# Mutations in a minibinder against a KxDL domain-containing protein

The target was a KxDL domain-containing protein from Mesangiospermae.

Target sequence: MEQQPEMELIRAASEELSLQFKTLINTDQVDNINELQHLILGRLQDSNAILSHFNDYSQQCFAEVSGDLSHNTRLLRSMKLDLDYIFQKLSTVSLRIRVPDDSVCTLYKRLDEFNTILGLVLDLIHNKGMLN

Starting binder sequence: SLLQQLLRLLIVVLDNADDDDDDEDAKRRRKAAVRAGEETVSRIMNNPDVSPATKQIAKTILTLMYMLAPDDDDDPDEVLAKIAAALS

The two are predicted to dock like this:
């Protein structure tokens, strides 16, 4: 006849365990987590707005710099083509030189140095800047 | 840029140096290009923001234009004086 008192002890222990579980998951902790989630979401929204503005500003700056770089690169390339043509013509033109030949040599050397530097600059721009 | 304008003027001189010696239009084009070159170099030399290396290249181009565009009426001593001034 003691089975019923034993069953009541098992039910009471089960109810106590259930109550202890409810105490571990207390409503103040859930409310605190919800408040922290709202603060974190607000910070993430603020951070996203700042990042979006930074991205827009960065895109505008890049477009301006890219436009200037493209213009300057086209100018340098056009100057290189003009110099290459000049050297081709100089090699084929019969010149009547009214000055000593060492003066002519000095001038060709200066112009060749400029042509070489311009070629190196264009090669550097092509190899480093892949954004043409 | 003023330097590329100067290169283009040298090209005009070179393109007209292959013409017949009796082509008065070619002589006139060379002479006009040299005078435009003198004006362009003067603008470059008078600009304090232009580097000395760029000024030297501009003078070199003008000197080549003088050598390539001799006028039958030019005094050889005057041509040498222009070249000497450009090289200094």
């Amino acid at each position: 006849m003691e089975q019923q008192p034993e069953m009541e002890l098992i039910r009471a222990a089960s109810e106590e365990l259930s109550l202890q579980f409810k105490t571990l998951i207390n409503t103040d902790q859930v409310d605190n987590i919800n408040e922290l989630q709202h603060l974190i979401l607000g910070r993430l929204q603020d951070s996203n707005a700042i990042l979006s503005h930074f991205n827009d500003y960065s895109q505008q700056c890049f477009a301006e710099v890219s436009g200037d770089l493209s213009h300057n690169t086209r100018l340098l390339r056009s100057m290189k083509l003009d110099l290459d043509y000049i050297f081709q013509k100089l090699s084929t033109v019969s010149l009547r030189i009214r000055v000593p030949d060492d003066s002519v040599c000095t001038l060709y050397k200066r112009l060749d140095e400029f042509n070489t530097i311009l070629g190196l600059v264009l090669d550097l721009i092509h190899n480093k800047g892949m954004l043409n | 840029s003023l330097l590329q304008q100067l290169l283009r003027l040298l090209i005009v001189v070179l393109d007209n140096a292959d013409d017949d010696d009796d082509d008065e239009d070619a002589k006139r084009r060379r002479k006009a290009a040299v005078r435009a070159g003198e004006e362009t170099v003067s603008r470059i030399m008078n600009n304090p923001d232009v580097s000395p290396a760029t000024k030297q290249i501009a003078k070199t181009i003008l000197t080549l234009m003088y050598m390539l565009a001799p006028d039958d009426d030019d005094d050889p001593d005057e041509v040498l004086a222009k070249i000497a001034a450009a090289l200094s």

All structures and binding effects below were computed, and would need experiments to confirm them.

1. Against the starting design, which served as the first baseline, L14M/P70L likely lost on binding by a wide margin. In binder helix 1, Met14 met the same target residues as the leucine had: Ile86, Lys89 and Leu90. Binder loop position 70 gained a backbone hydrogen bond to target Arg96, but binder Arg30 came near that same positive residue, and binder Leu7 left target Ile86. Charge repulsion or the greater flexibility of methionine may have contributed.

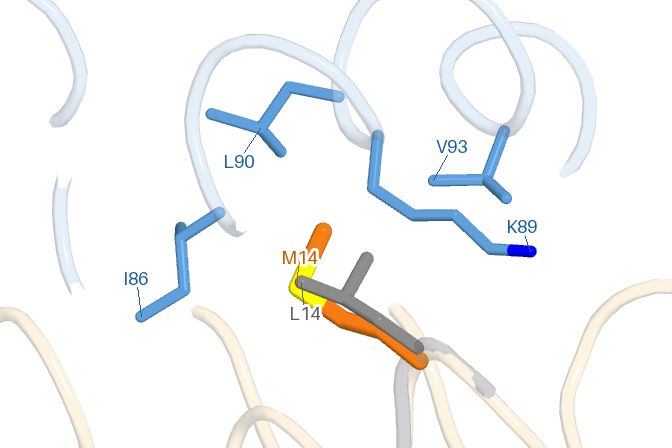
L14M beside target Ile86, Lys89, Leu90 and Val93, with the old side chain gray, the new one orange and target residues blue. Here and below, any dashes link polar atoms that lie close in one sampled model; only those that persist from model to model count as bonds in the text.

2. Benchmarked against the baseline, T60M/D74E ranked far lower for predicted binding. Thr60 in binder helix 3 had rested against target Leu107 and Arg110, whereas binder loop residue Asp74 had no lasting contact. The mutant could not be placed reliably on the target, so crowding by the longer methionine was only a possible explanation.

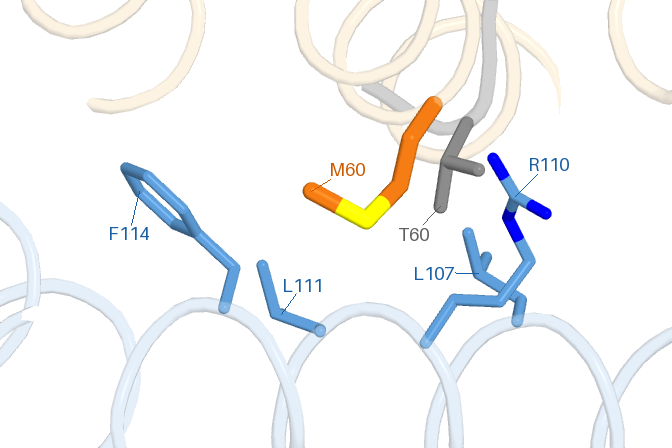
T60M with target Leu107, Arg110, Leu111 and Phe114.

3. S1K/L68V yielded a binder predicted to grip the target much less firmly than the baseline. Binder Ser1 had only grazed target Leu75 and Met79, and Leu68 in helix 3 had just reached target Leu90. No dependable complex emerged, and these marginal contacts did not explain so large a loss.

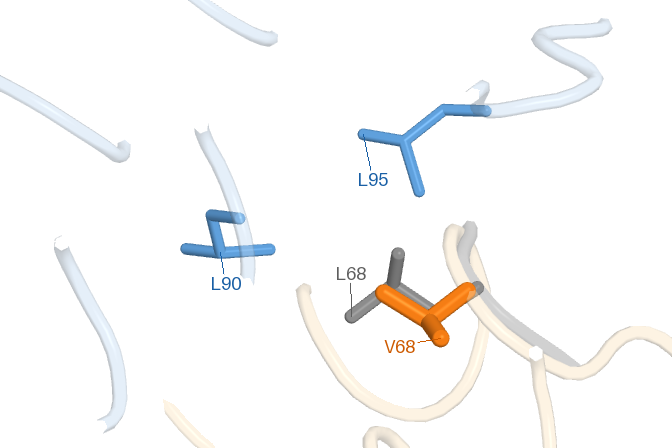
L68V with target Leu90 and Leu95.

4. Against the baseline, L64Q/L80F likely lost heavily on binding. Binder Leu64, in helix 3, had lain against target Leu107 and Tyr108, while Leu80 in helix 4 had brushed target Val99. The mutant's binding position was uncertain. A polar amide may have suited the hydrophobic site at position 64 poorly, although L80F could also have contributed.

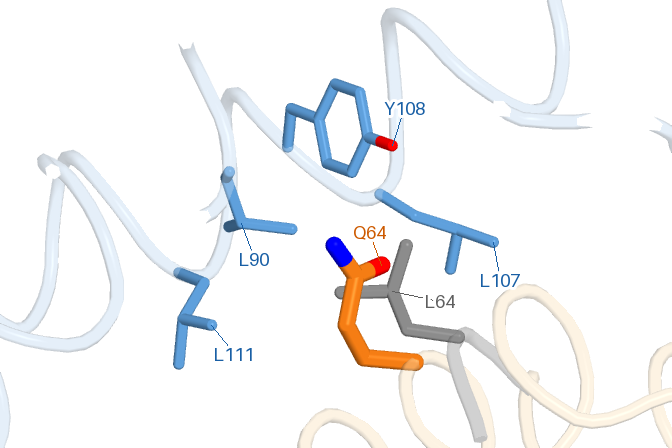
L64Q with target Leu90, Leu107, Tyr108 and Leu111.

5. L14E/P70A/L87P ranked far below the baseline for predicted binding and gave no reliable complex. Glutamate put a charge where binder Leu14 had covered target Ile86, Lys89 and Leu90. Proline, which disrupts helices, entered the end of binder helix 4 near target Leu107 and Arg110. Either change could have been costly, while binder Pro70 had no stable contact to lose.

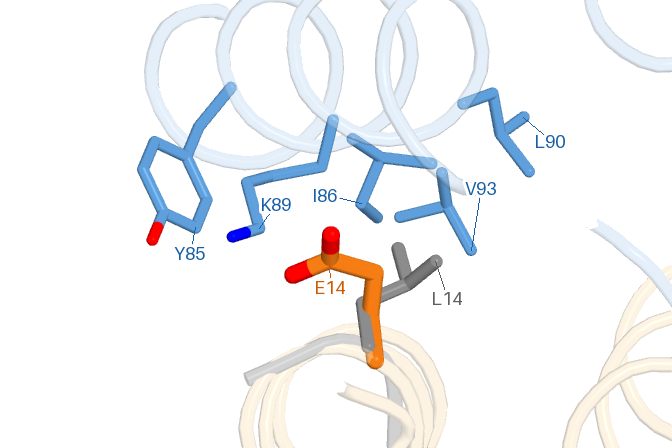
L14E laid onto the baseline's pose, with target Tyr85, Ile86, Lys89, Leu90 and Val93.

6. L7I/I11R/D71V yielded a binder expected to hold the target about as firmly as the baseline, and was not kept. In helix 1, Ile7 retained target Met79 and exchanged Ile86 for Leu83. Binder Arg11 formed a salt bridge with target Asp82 while still lying against Tyr85 and Ile86, suggesting that its long carbon stem could stand in for isoleucine. Binder Val71 stayed off the interface. Binder Met67 gained contacts with target Leu95 and Arg96, but binder Leu3 and Gln4 lost theirs with target Met79 and Asp82, respectively.

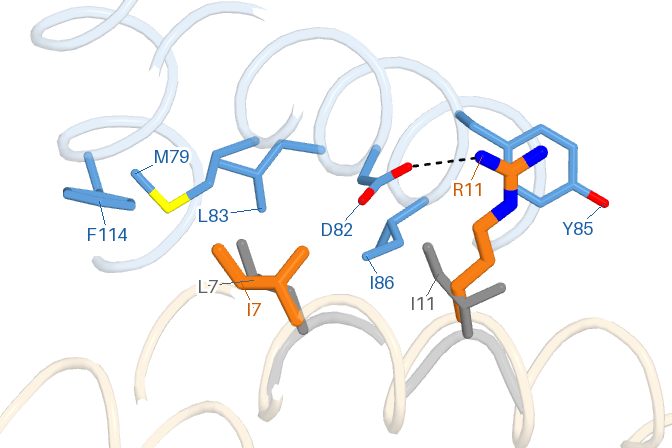
L7I/I11R with target Met79, Asp82, Leu83, Tyr85, Ile86 and Phe114.

7. Against the baseline, D15W/P70E likely tied on binding. Trp15 in binder helix 1 stayed against target Tyr85 but gave up the aspartate's hydrogen bond to it. Binder Glu70 and Val79 reached target Ile97, binder Met67 met target Leu95, and binder Ala86 made a backbone hydrogen bond to target Arg110. The added contacts brought no net predicted benefit, and the baseline stood.

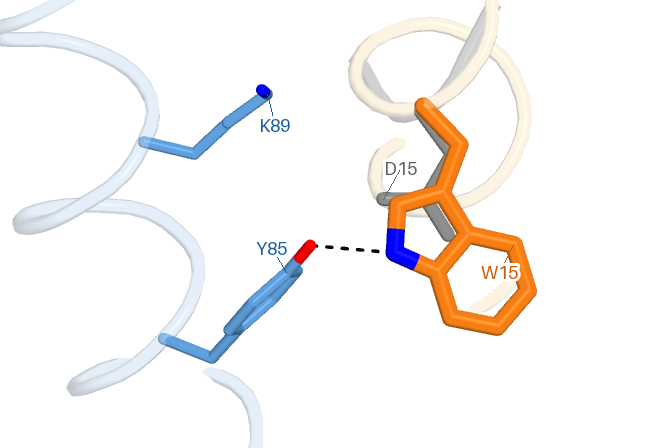
D15W with target Tyr85 and Lys89.

8. Benchmarked against the baseline, S1D/I11N ranked much lower for computed binding, with no well-defined complex. Binder Ser1 had been peripheral, but Ile11 had sat against target Asp82, Tyr85 and Ile86. Short, polar asparagine plausibly lacked the nonpolar reach that both isoleucine and arginine supplied, though its effect was not separated from that of S1D.

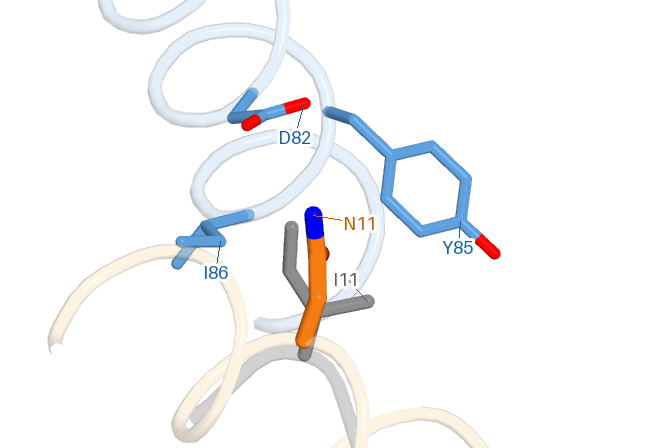
I11N with target Asp82, Tyr85 and Ile86.

9. D49N/L68F yielded a binder predicted to grip far less firmly than the baseline. Binder Asp49 lay in a loop without persistent target contact, and Leu68 had only skimmed target Leu90. The mutant had no trustworthy placement, and the old contacts did not reveal which mutation was responsible.

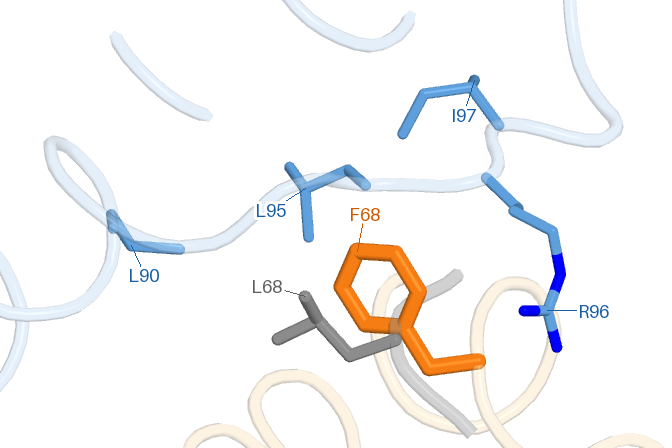
L68F laid onto the baseline's pose, with target Leu90, Leu95, Arg96 and Ile97.

10. Against the baseline, L10G/L80N likely won on binding, and it became the new baseline. Glycine removed the helix 1 side chain that had touched target Ile86. Binder Asn80 lightly met target Arg98, Val99 and Pro100, where leucine had brushed only Val99. Elsewhere, binder Leu64 gained target Leu90 and binder Thr60 moved from target Leu107 to Leu111, while losses included binder Leu3's contact with target Phe114. Removing bulk at position 10 may have let the helices settle differently, but neither mutation was tested alone.

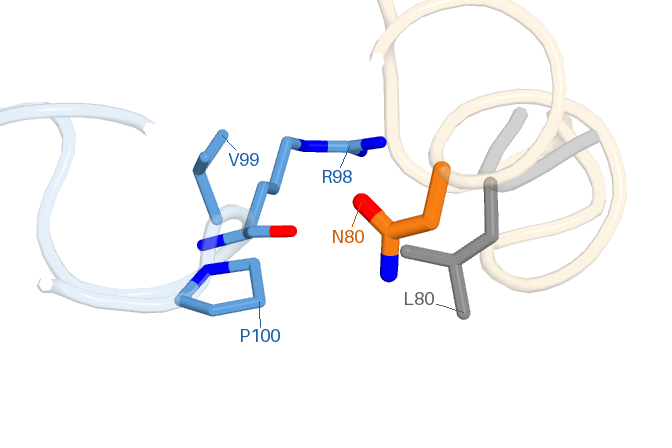
L80N with target Arg98, Val99 and Pro100.

11. G10L/P70M/A86V ranked lower than the new baseline for predicted binding. Restored binder Leu10 met target Ile86 again, while binder Met70 and Val86 made no steady contact. Binder Leu64 lost target Leu90, and binder Thr60 lost target Arg110. This partial reversal of the previous rearrangement suggested that leucine at position 10 came at a cost to helix 3 packing.

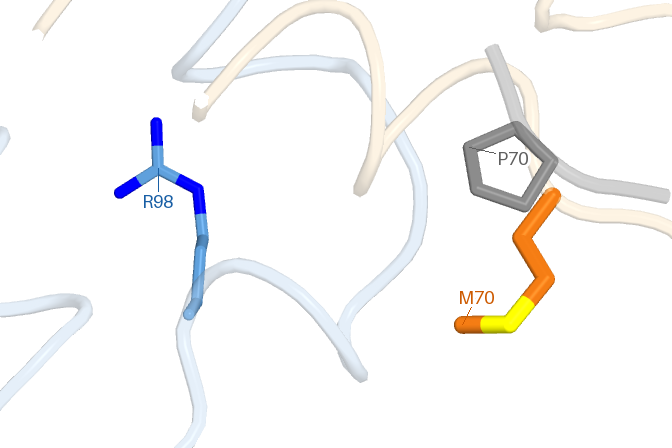
P70M with target Arg98.

12. I44M/Q56L yielded a binder expected to grip more firmly than the baseline, and both mutations were carried forward. Position 44, in binder helix 2, had no stable target contact before or after. Leu56 in helix 3 lay against target Arg110, as glutamine had, and binder Leu7 lost target Ile86. Leucine may have better matched the arginine's carbon stem, or Met44 may have altered the binder's own packing; the contacts alone did not explain the gain.

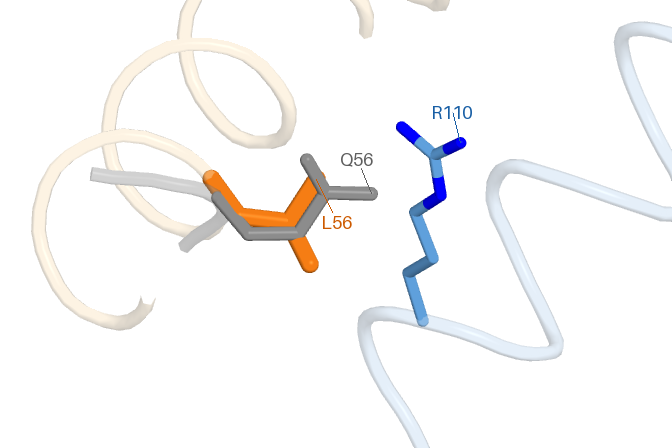
Q56L with target Arg110.

13. Against the baseline, L3A/Q4K/R8E likely lost substantially on binding. In helix 1, Ala3 hardly reached target Met79, which leucine had covered. Binder Glu8 lost the arginine's hydrogen bond to target Ser78 and salt bridge with Asp82, and put a negative charge near that aspartate. Binder Lys4 made both kinds of bond to those residues, apparently without compensating. Farther away, binder Pro70 and Val79 lost target Ile97.

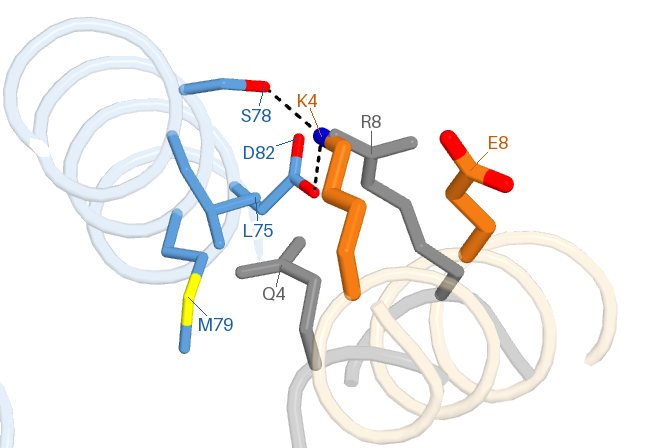
Q4K/R8E with target Leu75, Ser78, Met79 and Asp82.

14. Benchmarked against the baseline, G10L/P70A/P76E ranked lower for modelled binding. Binder Pro70 had rested on target Ile97 and Pro76, in helix 4, had grazed it; neither replacement kept the contact. Binder Leu10 regained target Ile86, and binder Leu64 again lost target Leu90. The repeat strengthened the case for glycine at position 10, although other mutations accompanied both reversions.

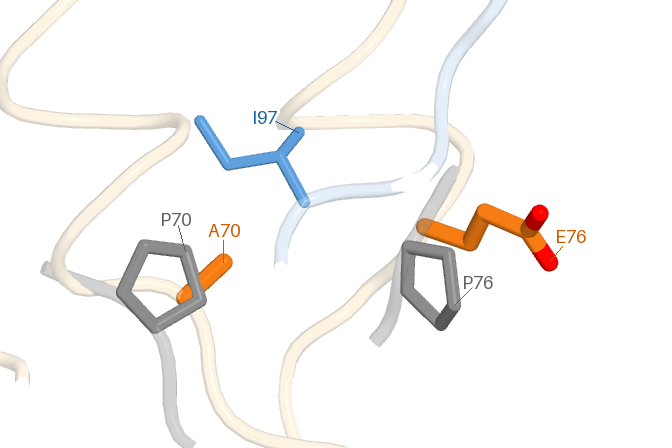
P70A/P76E with target Ile97.

15. I57T/L68F/P70A yielded a binder predicted to hold the target more firmly, and it became the baseline. Binder Thr57, in helix 3, kept the contact with target Phe114, and binder Ala70 kept that with target Ile97. Binder Phe68 extended beyond target Leu90 to Val93 and Leu95, and binder Leu3 regained target Phe114. The ring's wider hydrophobic coverage was a plausible source of the gain. However, L68F had also been part of the much poorer mutant 9, so any benefit seemed to depend on the accompanying sequence.

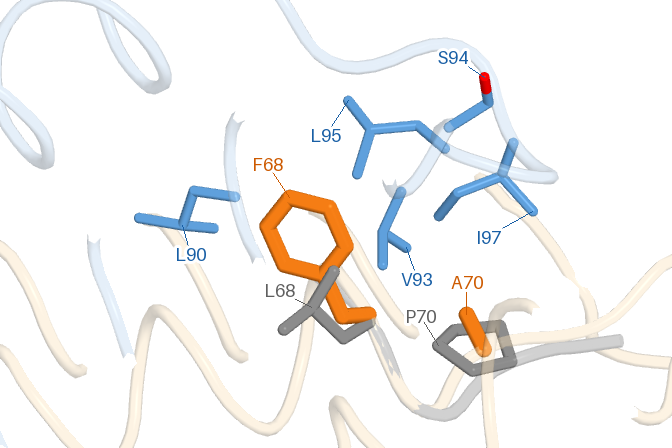
L68F/P70A with target Leu90, Val93, Ser94, Leu95 and Ile97.

16. Against this baseline, I11V/L14Y/D18T likely lost on binding by a large margin. Along binder helix 1, the shorter Val11 no longer reached target Tyr85. Binder Tyr14 kept target Lys89 but traded Ile86 and Leu90 for Val93. Binder position 18 left target Val93 and made a backbone hydrogen bond to Arg96. The lost hydrophobic packing at positions 11 and 14 was a reasonable explanation.

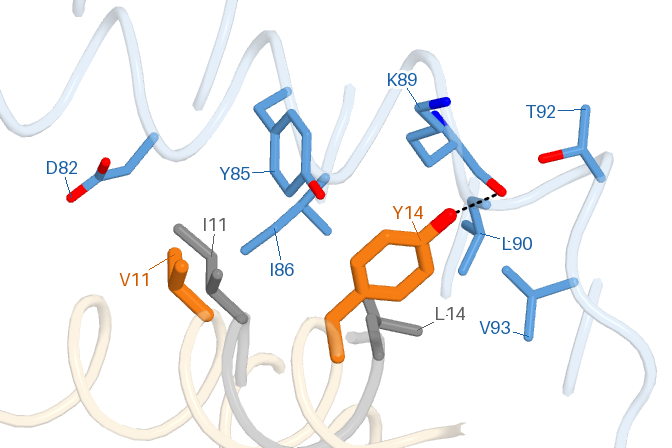
I11V/L14Y with target Asp82, Tyr85, Ile86, Lys89, Leu90 and Val93.

17. L3V/L14Q ranked far below the baseline for predicted binding, and its placement on the target was unresolved. Valine shortened the binder side chain that had spanned target Met79 and Phe114, while glutamine brought a polar group to the site formed by target Ile86, Lys89 and Leu90. Both changes could have weakened nonpolar packing.

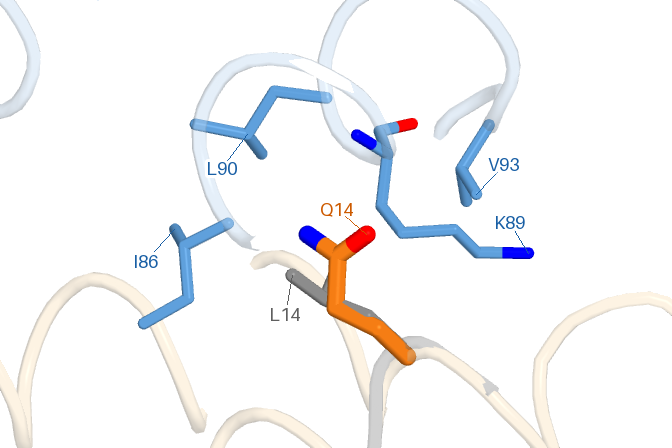
L14Q laid onto the baseline's pose, with target Ile86, Lys89, Leu90 and Val93.

18. M67W/L87H yielded a binder expected to grip much less firmly than the baseline, with no convincing complex. Met67 in binder helix 3 had fitted among target Val99, Ser103, Val104 and Leu107. Binder Leu87 had met target Ser103 and Thr106 and made a backbone hydrogen bond to Arg110. Rigid tryptophan may have overfilled its site, or the more polar histidine may have packed less well.

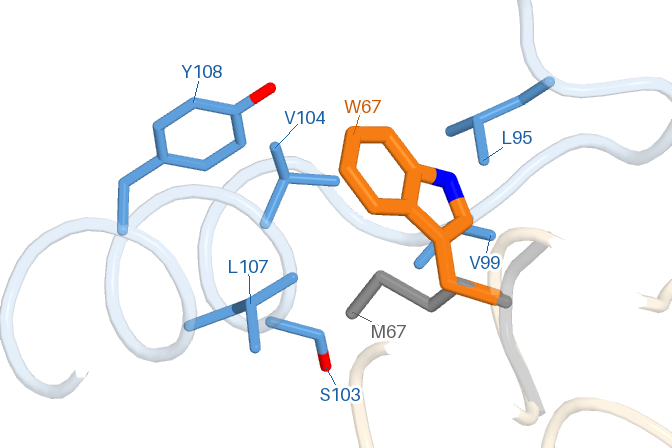
M67W laid onto the baseline's pose, with target Leu95, Val99, Ser103, Val104, Leu107 and Tyr108.

The best design was mutant 15, which carried L10G/I44M/Q56L/I57T/L68F/P70A/L80N relative to the start. It ranked far above the starting design for predicted binding, and its interface was modelled with confidence.

Final binder sequence: SLLQQLLRLGIVVLDNADDDDDDEDAKRRRKAAVRAGEETVSRMMNNPDVSPATKLTAKTILTLMYMFAADDDDDPDEVNAKIAAALS

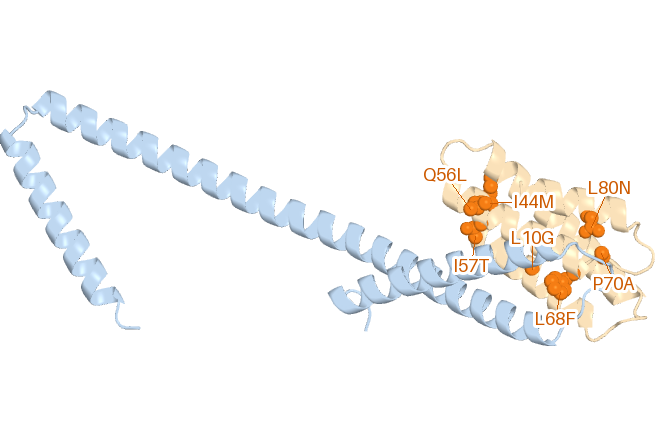
The whole final complex, with the target pale blue, the binder pale orange and side chains that differ from the start as orange spheres.

Overall, the predictions favored a largely hydrophobic interface carried by binder helices 1 and 3. On helix 1, Leu3, Leu7, Ile11 and Leu14 covered the target surface from Met79 to Leu90, together with Phe114. Beside them, binder Gln4 and Arg8 bonded to target Ser78 and Asp82, and binder Asp15 to target Tyr85. Position 11 appeared to need nonpolar reach, from isoleucine or the stem of arginine. Leucine was favored at position 14, and glycine over leucine at position 10.

On helix 3, the favored design placed leucine at 56 against target Arg110, compact threonines at 57 and 60, leucine at 64, flexible methionine at 67, and phenylalanine at 68 across target Leu90, Val93 and Leu95. Binder helix 4 added nonpolar packing through Val79, Ile83 and Leu87, and a hydrogen bond from Asn80 to the backbone of target Arg98.

Because mutations always came in combination, these individual preferences remained inferences. Within that limit, the predictions favored avoiding replacement of binder Leu14, shorter side chains at 3 and 11, an acid at 8, a polar residue at 64, added bulk at 60 and 67, and proline or histidine at 87.